User: Which surface of Arabidopsis thaliana glutaredoxin-C1 does this antibody Fv cover?

Target: MGSMFSGNRMSKEEMEVVVNKAKEIVSAYPVVVFSKTYCGYCQRVKQLLTQLGATFKVLELDEMSDGGEIQSALSEWTGQTTVPNVFIKGNHIGGCDRVMETNKQGKLVPLLTEAGAIADNSSQL

Starting Fv: VH: EVQLQQSGAELVKPGASVKISCKASGYTFTSYAINWVKQSRGKSLEWIGYILPSNGYTNYNQRFKGKATLTVDKSSSTAYIQLNSLTSEDSAVYYCARLNKNLGFGFDYWGQGTSVTVSS VL: DIVMTQTTSSLSASLGDRVTISCRASQDVYEFLNWYQQKPDGTVKLLLYYTNKLASGVPSRFSGSGSGTDYSLTISNLEPEDIATYYCQQGIDESYTFGGGTKLEIK

Predicted complex (target, then binder):
Amino acid sequence: MGSMFSGNRMSKEEMEVVVNKAKEIVSAYPVVVFSKTYCGYCQRVKQLLTQLGATFKVLELDEMSDGGEIQSALSEWTGQTTVPNVFIKGNHIGGCDRVMETNKQGKLVPLLTEAGAIADNSSQL
Amino acid sequence: EVQLQQSGAELVKPGASVKISCKASGYTFTSYAINWVKQSRGKSLEWIGYILPSNGYTNYNQRFKGKATLTVDKSSSTAYIQLNSLTSEDSAVYYCARLNKNLGFGFDYWGQGTSVTVSS
Amino acid sequence: DIVMTQTTSSLSASLGDRVTISCRASQDVYEFLNWYQQKPDGTVKLLLYYTNKLASGVPSRFSGSGSGTDYSLTISNLEPEDIATYYCQQGIDESYTFGGGTKLEIK
Repeated sequence: MGSMFSGNRMSKEEMEVVVNKAKEIVSAYPVVVFSKTYCGYCQRVKQLLTQLGATFKVLELDEMSDGGEIQSALSEWTGQTTVPNVFIKGNHIGGCDRVMETNKQGKLVPLLTEAGAIADNSSQL
Repeated sequence: EVQLQQSGAELVKPGASVKISCKASGYTFTSYAINWVKQSRGKSLEWIGYILPSNGYTNYNQRFKGKATLTVDKSSSTAYIQLNSLTSEDSAVYYCARLNKNLGFGFDYWGQGTSVTVSS
Repeated sequence: DIVMTQTTSSLSASLGDRVTISCRASQDVYEFLNWYQQKPDGTVKLLLYYTNKLASGVPSRFSGSGSGTDYSLTISNLEPEDIATYYCQQGIDESYTFGGGTKLEIK
């Protein structure tokens, strides 16, 4: 499929291929953050995950030749058009506000621990 | 020292196009996004878009899609904005600015501005 | 777009005064809030980034504070070169929205 520079619309078959690529990416790592290098929300999410001691995979869509296609596929698959687009153990968590809210509710560290992204601190006591 | 040097003022007719240059020096051109910002007379600053010189990736404010086209020439460390189908509403000062993701996503260096006046 | 509001469009102060300029965001910007000085000749420079960090070469009489949606720039010991328009700008999303500006005049 063509370059990201012109913004060409994908066919149904091309979209299905890219959606499957996105699904493979999120299943390959405990945590995946689809990101852009000049997105402040993306930086805020990465800062939080780093502060929590999490291991996570970042895909900077603005540095990838197929980044725009991947972002379109994520929108088709999840309904979320924006970055950051965060997955934990293959499950769609959401954007920055959703991740911050999940953390505020005390639910983020357990999800990260269950995914194997951070050590299970509750078992050490 | 980081400098962004813009081309000179433009006086143009409605319907014309202009191309403004922004020559960067004093840093690695491909390591930072170049942004363009519009300021109409007596008004605030309005972000137009950015371009990544390393790979040509662009991100535009939706209000400027079709109006503005951002390009770079890596060999001369120069960024460009082309403004098409000019109307009096496009009369403004246009700045280039370097976006620094390590400084709160602030614009840490600015060009001197280029005045565009659209009149018949 | 995130709307950035500076309700004071201009203010007058005396040399040596302490001046505070306010900026409100329409939503939480997570301290990604930057401040700029635009001189009367049109030159623009970054003053503060990430709410309270001084940009290179900016005098310590400039300071910033805030969180959530409410932010401020403070200039202590006002000097003649501080005649300018001051803009806030959010860096949290890729709209990079600026406030309307606050013009500072020395009386």

Model: It covers the target's loop from Lys36 to Cys39, the adjoining helix from Gly40 to Gln47, and helical patches around Asp62 and Asp97. All structures and binding effects here are computed, not measured. HC and LC mark the binder's heavy and light chains, and unmarked residues belong to the target. Numbering is sequential along each chain. Each mutant is built on and compared with the baseline, the best design so far.

User: What does LC F32W+I92L do?

Model: LC Phe32 in CDR-L1 rests against Gln43 and Arg44, while LC Ile92 in CDR-L3 holds Gly40 and Tyr41 through packing and backbone hydrogen bonds. The predicted effect is strongly negative. LC Leu92 keeps those contacts, but LC Trp32 loses Arg44. The larger ring may fit poorly against the helix, though neither substitution is tested alone.

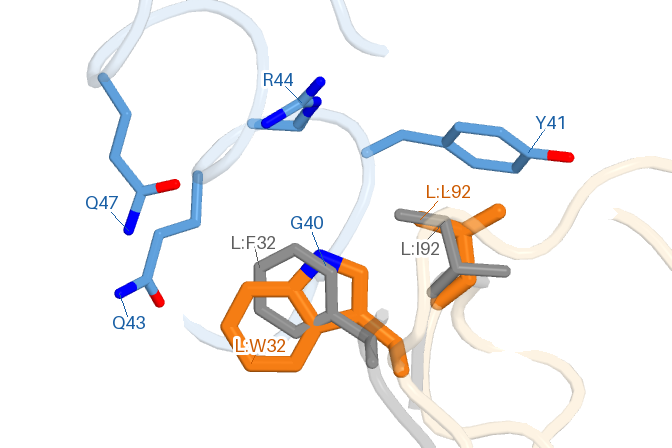
LC F32W+I92L beside Gly40, Tyr41, Gln43 and Arg44, with old side chains gray, new ones orange and target residues blue. In every panel, a dashed line is a polar contact in that particular model; the text goes by what most predictions agree on, which may be fewer bonds.

User: And HC A33I?

Model: HC Ala33 in CDR-H1 touches Tyr38 and hydrogen-bonds to it through the backbone. This mutant ranks worse. Isoleucine still touches Tyr38, but the bond disappears, as does the packing of HC Lys101 against that ring. A bulky branched side chain probably disturbs the fit around Tyr38.

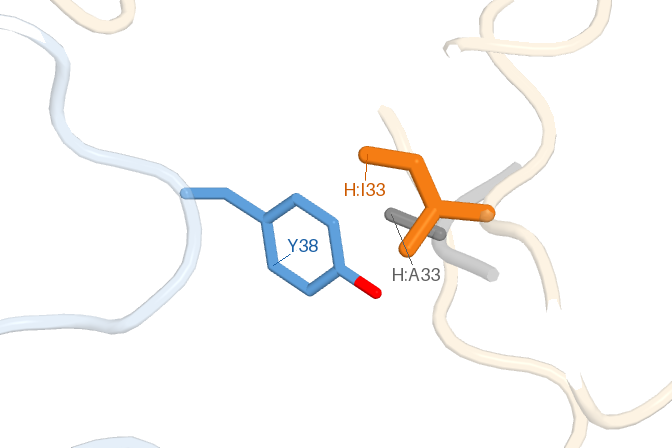
HC A33I next to Tyr38.

User: How does HC L52P + LC I92V fare?

Model: HC Leu52 in CDR-H2 lies against Tyr38 and Asp62, and LC Ile92 against Gly40 and Tyr41. The pair is predicted to be tolerated, leaving the baseline unchanged. HC Pro52 gives up Asp62, while LC Val92 preserves the packing and backbone bonds. New light-chain contacts with Tyr41 and Cys96 may offset the loss.

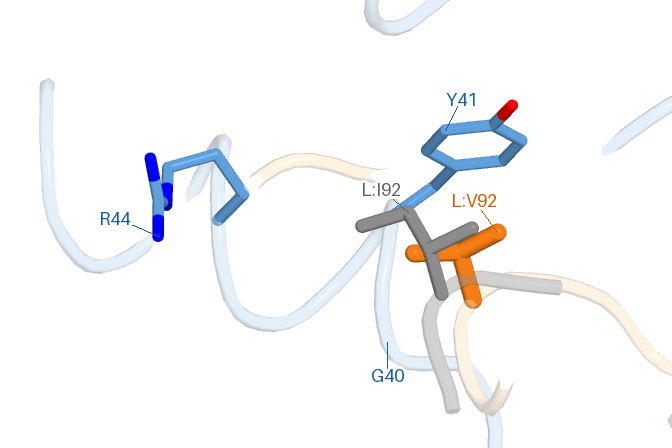
LC I92V near Gly40, Tyr41 and Arg44.

User: What about HC Y57F + LC D93G?

Model: HC Tyr57 in CDR-H2 hydrogen-bonds to Lys36 and leans on Asp62; LC Asp93 in CDR-L3 touches Tyr41. The mutant ranks about the same and is not kept. Lacking the hydroxyl, HC Phe57 retains only Asp62, and LC Gly93 merely grazes Tyr38 and Tyr41. The lost interactions appear to contribute little.

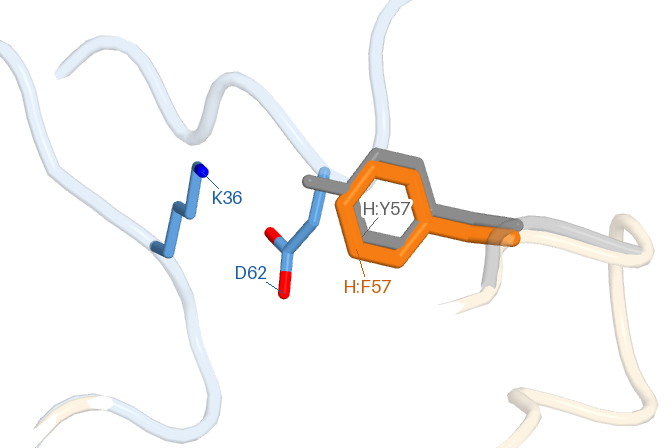
HC Y57F with Lys36 and Asp62.

User: And HC Y57W?

Model: This replaces the same tyrosine beside Lys36 and Asp62. The predicted effect is neutral, so tyrosine stays. Tryptophan lies against Lys36, Leu61 and Asp62, apparently trading a hydrogen bond for broader packing without net gain.

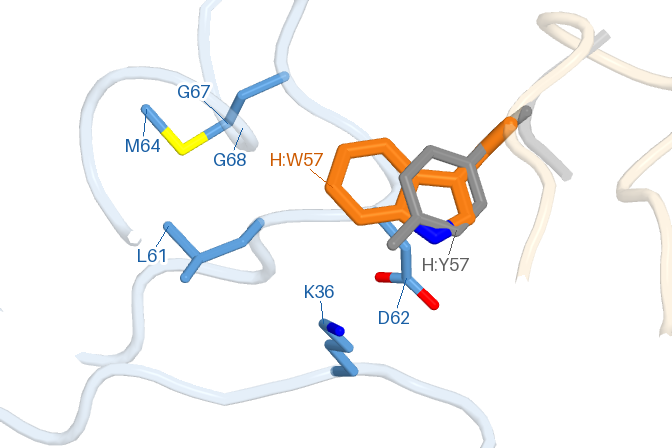
HC Y57W among Lys36, Leu61 and Asp62.

User: What happens with HC F105R?

Model: HC Phe105 in CDR-H3 sits against Tyr38, Cys39, Gly40 and Gln43. The substitution is predicted to be severely damaging. The mutant cannot be placed reliably on the target, so its contacts are unknown. Burying a charge against this uncharged patch is a plausible cause.

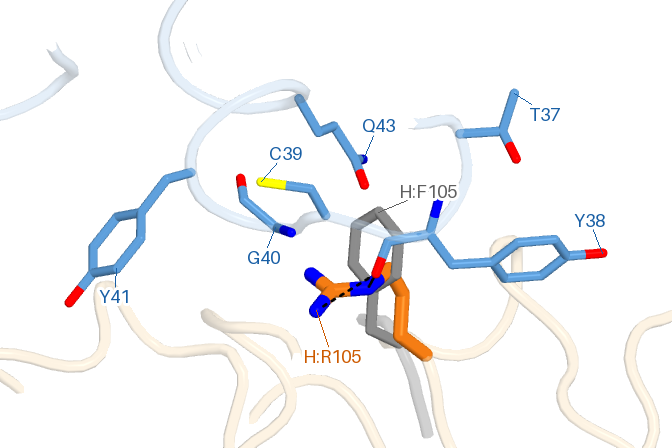
HC F105R with Tyr38, Cys39, Gly40 and Gln43.

User: What does HC A33P + LC F32Y do?

Model: HC Ala33 packs and bonds with Tyr38, and LC Phe32 meets Gln43 and Arg44. The pair outperforms the baseline in silico and replaces it. HC Pro33 touches Tyr38 without the backbone bond, LC Tyr32 only brushes the helix, and HC Tyr50 loses contact with Tyr38. These contacts do not explain the gain, and neither substitution can be credited separately.

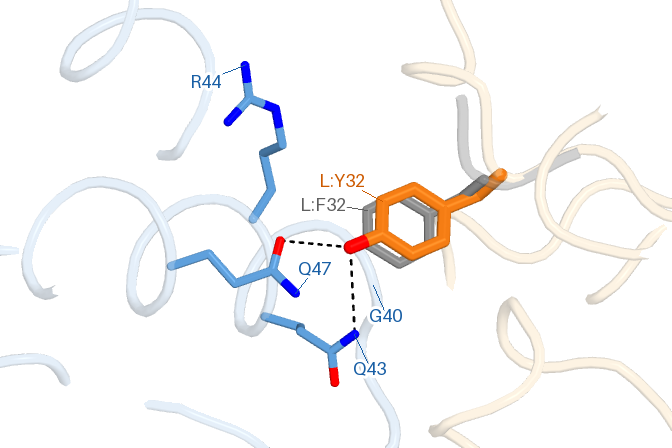
LC F32Y beside Gly40, Gln43, Arg44 and Gln47.

User: How about HC L52K?

Model: The leucine contacts Tyr38 and the acidic Asp62. This mutant ranks better and becomes the baseline. HC Lys52 still lies against Tyr38 and adds salt bridges to Asp62 and Glu63, while HC Tyr50 regains Tyr38. Lysine likely suits both neighbors, offering a hydrocarbon stem to the ring and a positive tip to the acids.

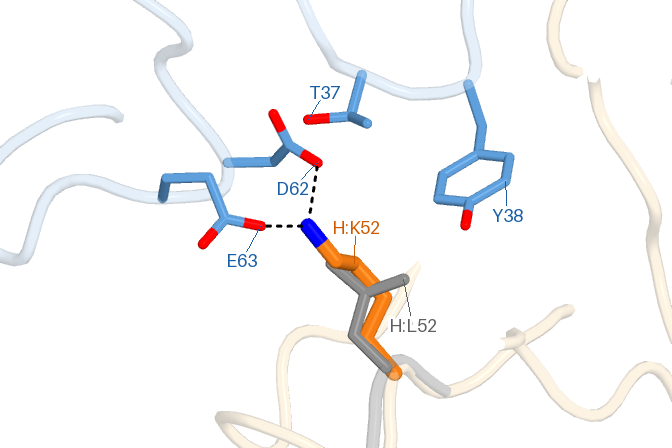
HC L52K near Tyr38, Asp62 and Glu63.

User: And HC L99I?

Model: HC Leu99 in CDR-H3 also borders Tyr38. The substitution is predicted to be tolerated but is not carried forward. Isoleucine makes the same contact, suggesting that either aliphatic shape fits.

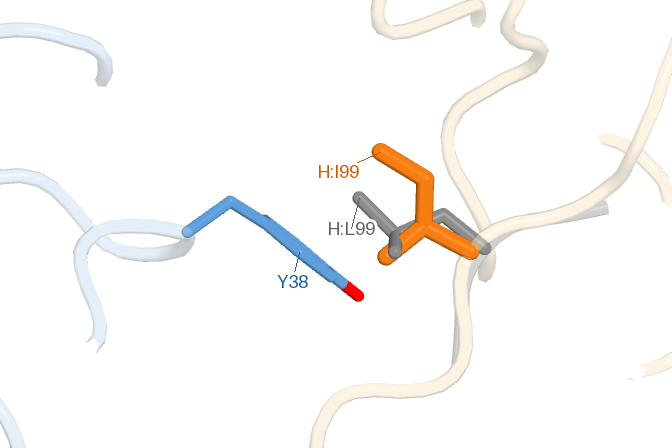
HC L99I beside Tyr38.

User: What comes of HC N55A + LC Y32S?

Model: HC Asn55 in CDR-H2 hydrogen-bonds to the Asp62 backbone, and in the current baseline LC Tyr32 bonds to Gln47. The mutant underperforms in silico. Neither smaller residue keeps a lasting hold on the target, although LC Glu31 gains a salt bridge to Arg44. Lost reach probably matters, but either substitution could be responsible.

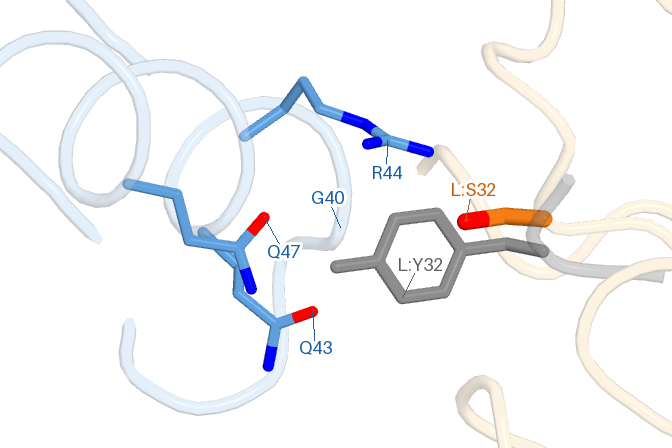
LC Y32S with Gln43, Arg44 and Gln47.

User: What happens with HC F105M?

Model: The phenylalanine covers Tyr38, Cys39, Gly40 and Gln43. The substitution is predicted to be advantageous and joins the baseline. Methionine covers the same residues, while HC Lys101 gains a backbone hydrogen bond to Gln43 and LC Tyr32 settles against Gly40 and Gln43. A flexible nonpolar side chain may let its neighbors sit closer.

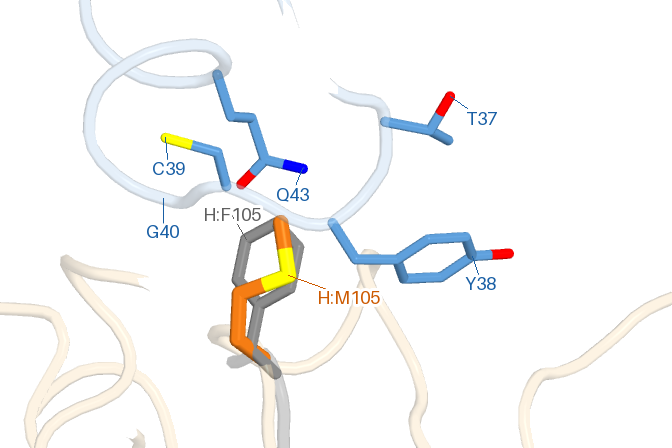
HC F105M with Tyr38, Cys39, Gly40 and Gln43.

User: And LC Y50H?

Model: LC Tyr50 in CDR-L2 now hydrogen-bonds to Gln43. The mutant ranks about level, and the baseline stands. Histidine makes no persistent target contact, so that bond seems dispensable.

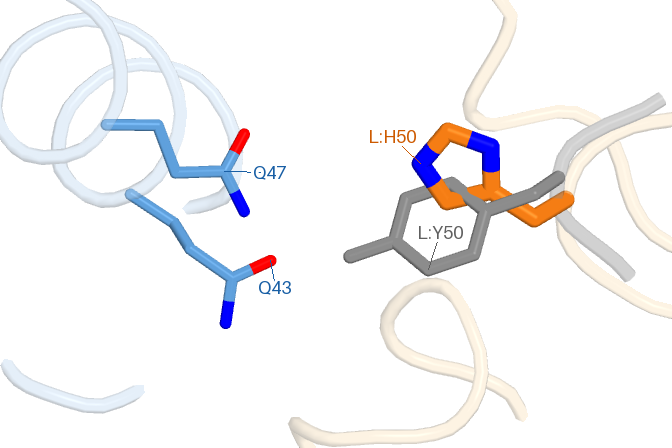
LC Y50H near Gln43 and Gln47.

User: How does HC L99R fare?

Model: The leucine rests against Tyr38. The predicted effect is negative. Arginine still reaches that ring, but HC Tyr50 loses it and LC Tyr32 loses Arg44, despite a new bond from HC Lys52 to Thr37. A long, charged side chain probably unsettles the surrounding packing.

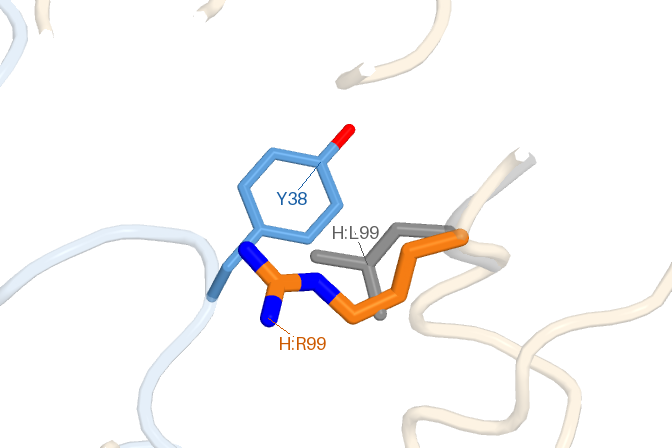
HC L99R next to Tyr38.

User: What about LC Y30H?

Model: LC Tyr30 in CDR-L1 spans Tyr41, Arg44, Cys96 and Met100 and hydrogen-bonds to Asp97. The mutant roughly matches the baseline in silico and is not adopted. Histidine keeps only Tyr41 and Arg44, hinting that the patch around Asp97 adds little.

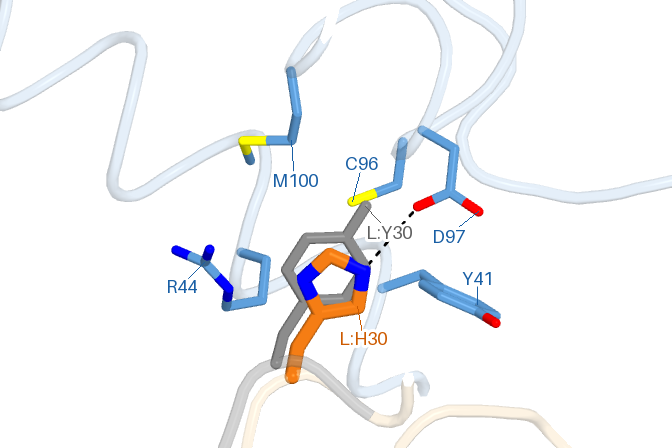
LC Y30H among Tyr41, Arg44, Cys96, Asp97 and Met100.

User: Which design is best overall?

Model: The one carrying HC A33P+L52K+F105M and LC F32Y, which ranks far better than the start and has a confidently predicted interface.

Its sequence: VH: EVQLQQSGAELVKPGASVKISCKASGYTFTSYPINWVKQSRGKSLEWIGYIKPSNGYTNYNQRFKGKATLTVDKSSSTAYIQLNSLTSEDSAVYYCARLNKNLGMGFDYWGQGTSVTVSS VL: DIVMTQTTSSLSASLGDRVTISCRASQDVYEYLNWYQQKPDGTVKLLLYYTNKLASGVPSRFSGSGSGTDYSLTISNLEPEDIATYYCQQGIDESYTFGGGTKLEIK

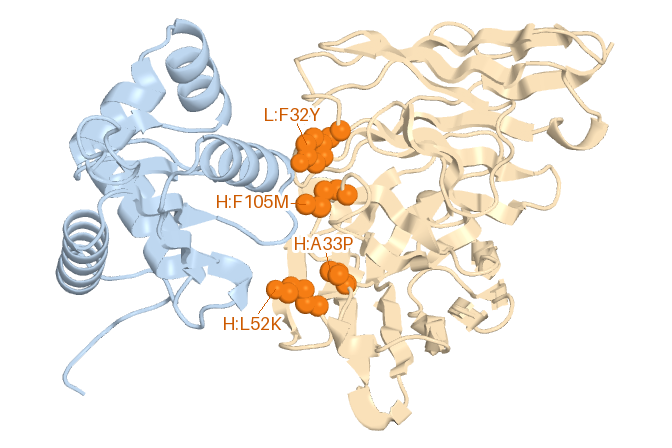
The whole final complex, with the target pale blue, the binder pale orange and side chains that differ from the start as orange spheres.

User: What does this target want from a binder?

Model: The predictions favor snug packing around Tyr38 and the start of the adjoining helix. That means methionine at HC 105, leucine or isoleucine at HC 99, and lysine at HC 52, where it also pairs with Asp62 and Glu63. They favor proline at HC 33 together with tyrosine at LC 32. LC 92 bonds to Gly40 and Tyr41 through its backbone with every side chain tried, while HC 57, LC 30 and LC 50 accept other aromatic rings.

They disfavor arginine at HC 99 or HC 105 and isoleucine at HC 33. Tryptophan and serine at LC 32 also look risky, though each appears only alongside another substitution.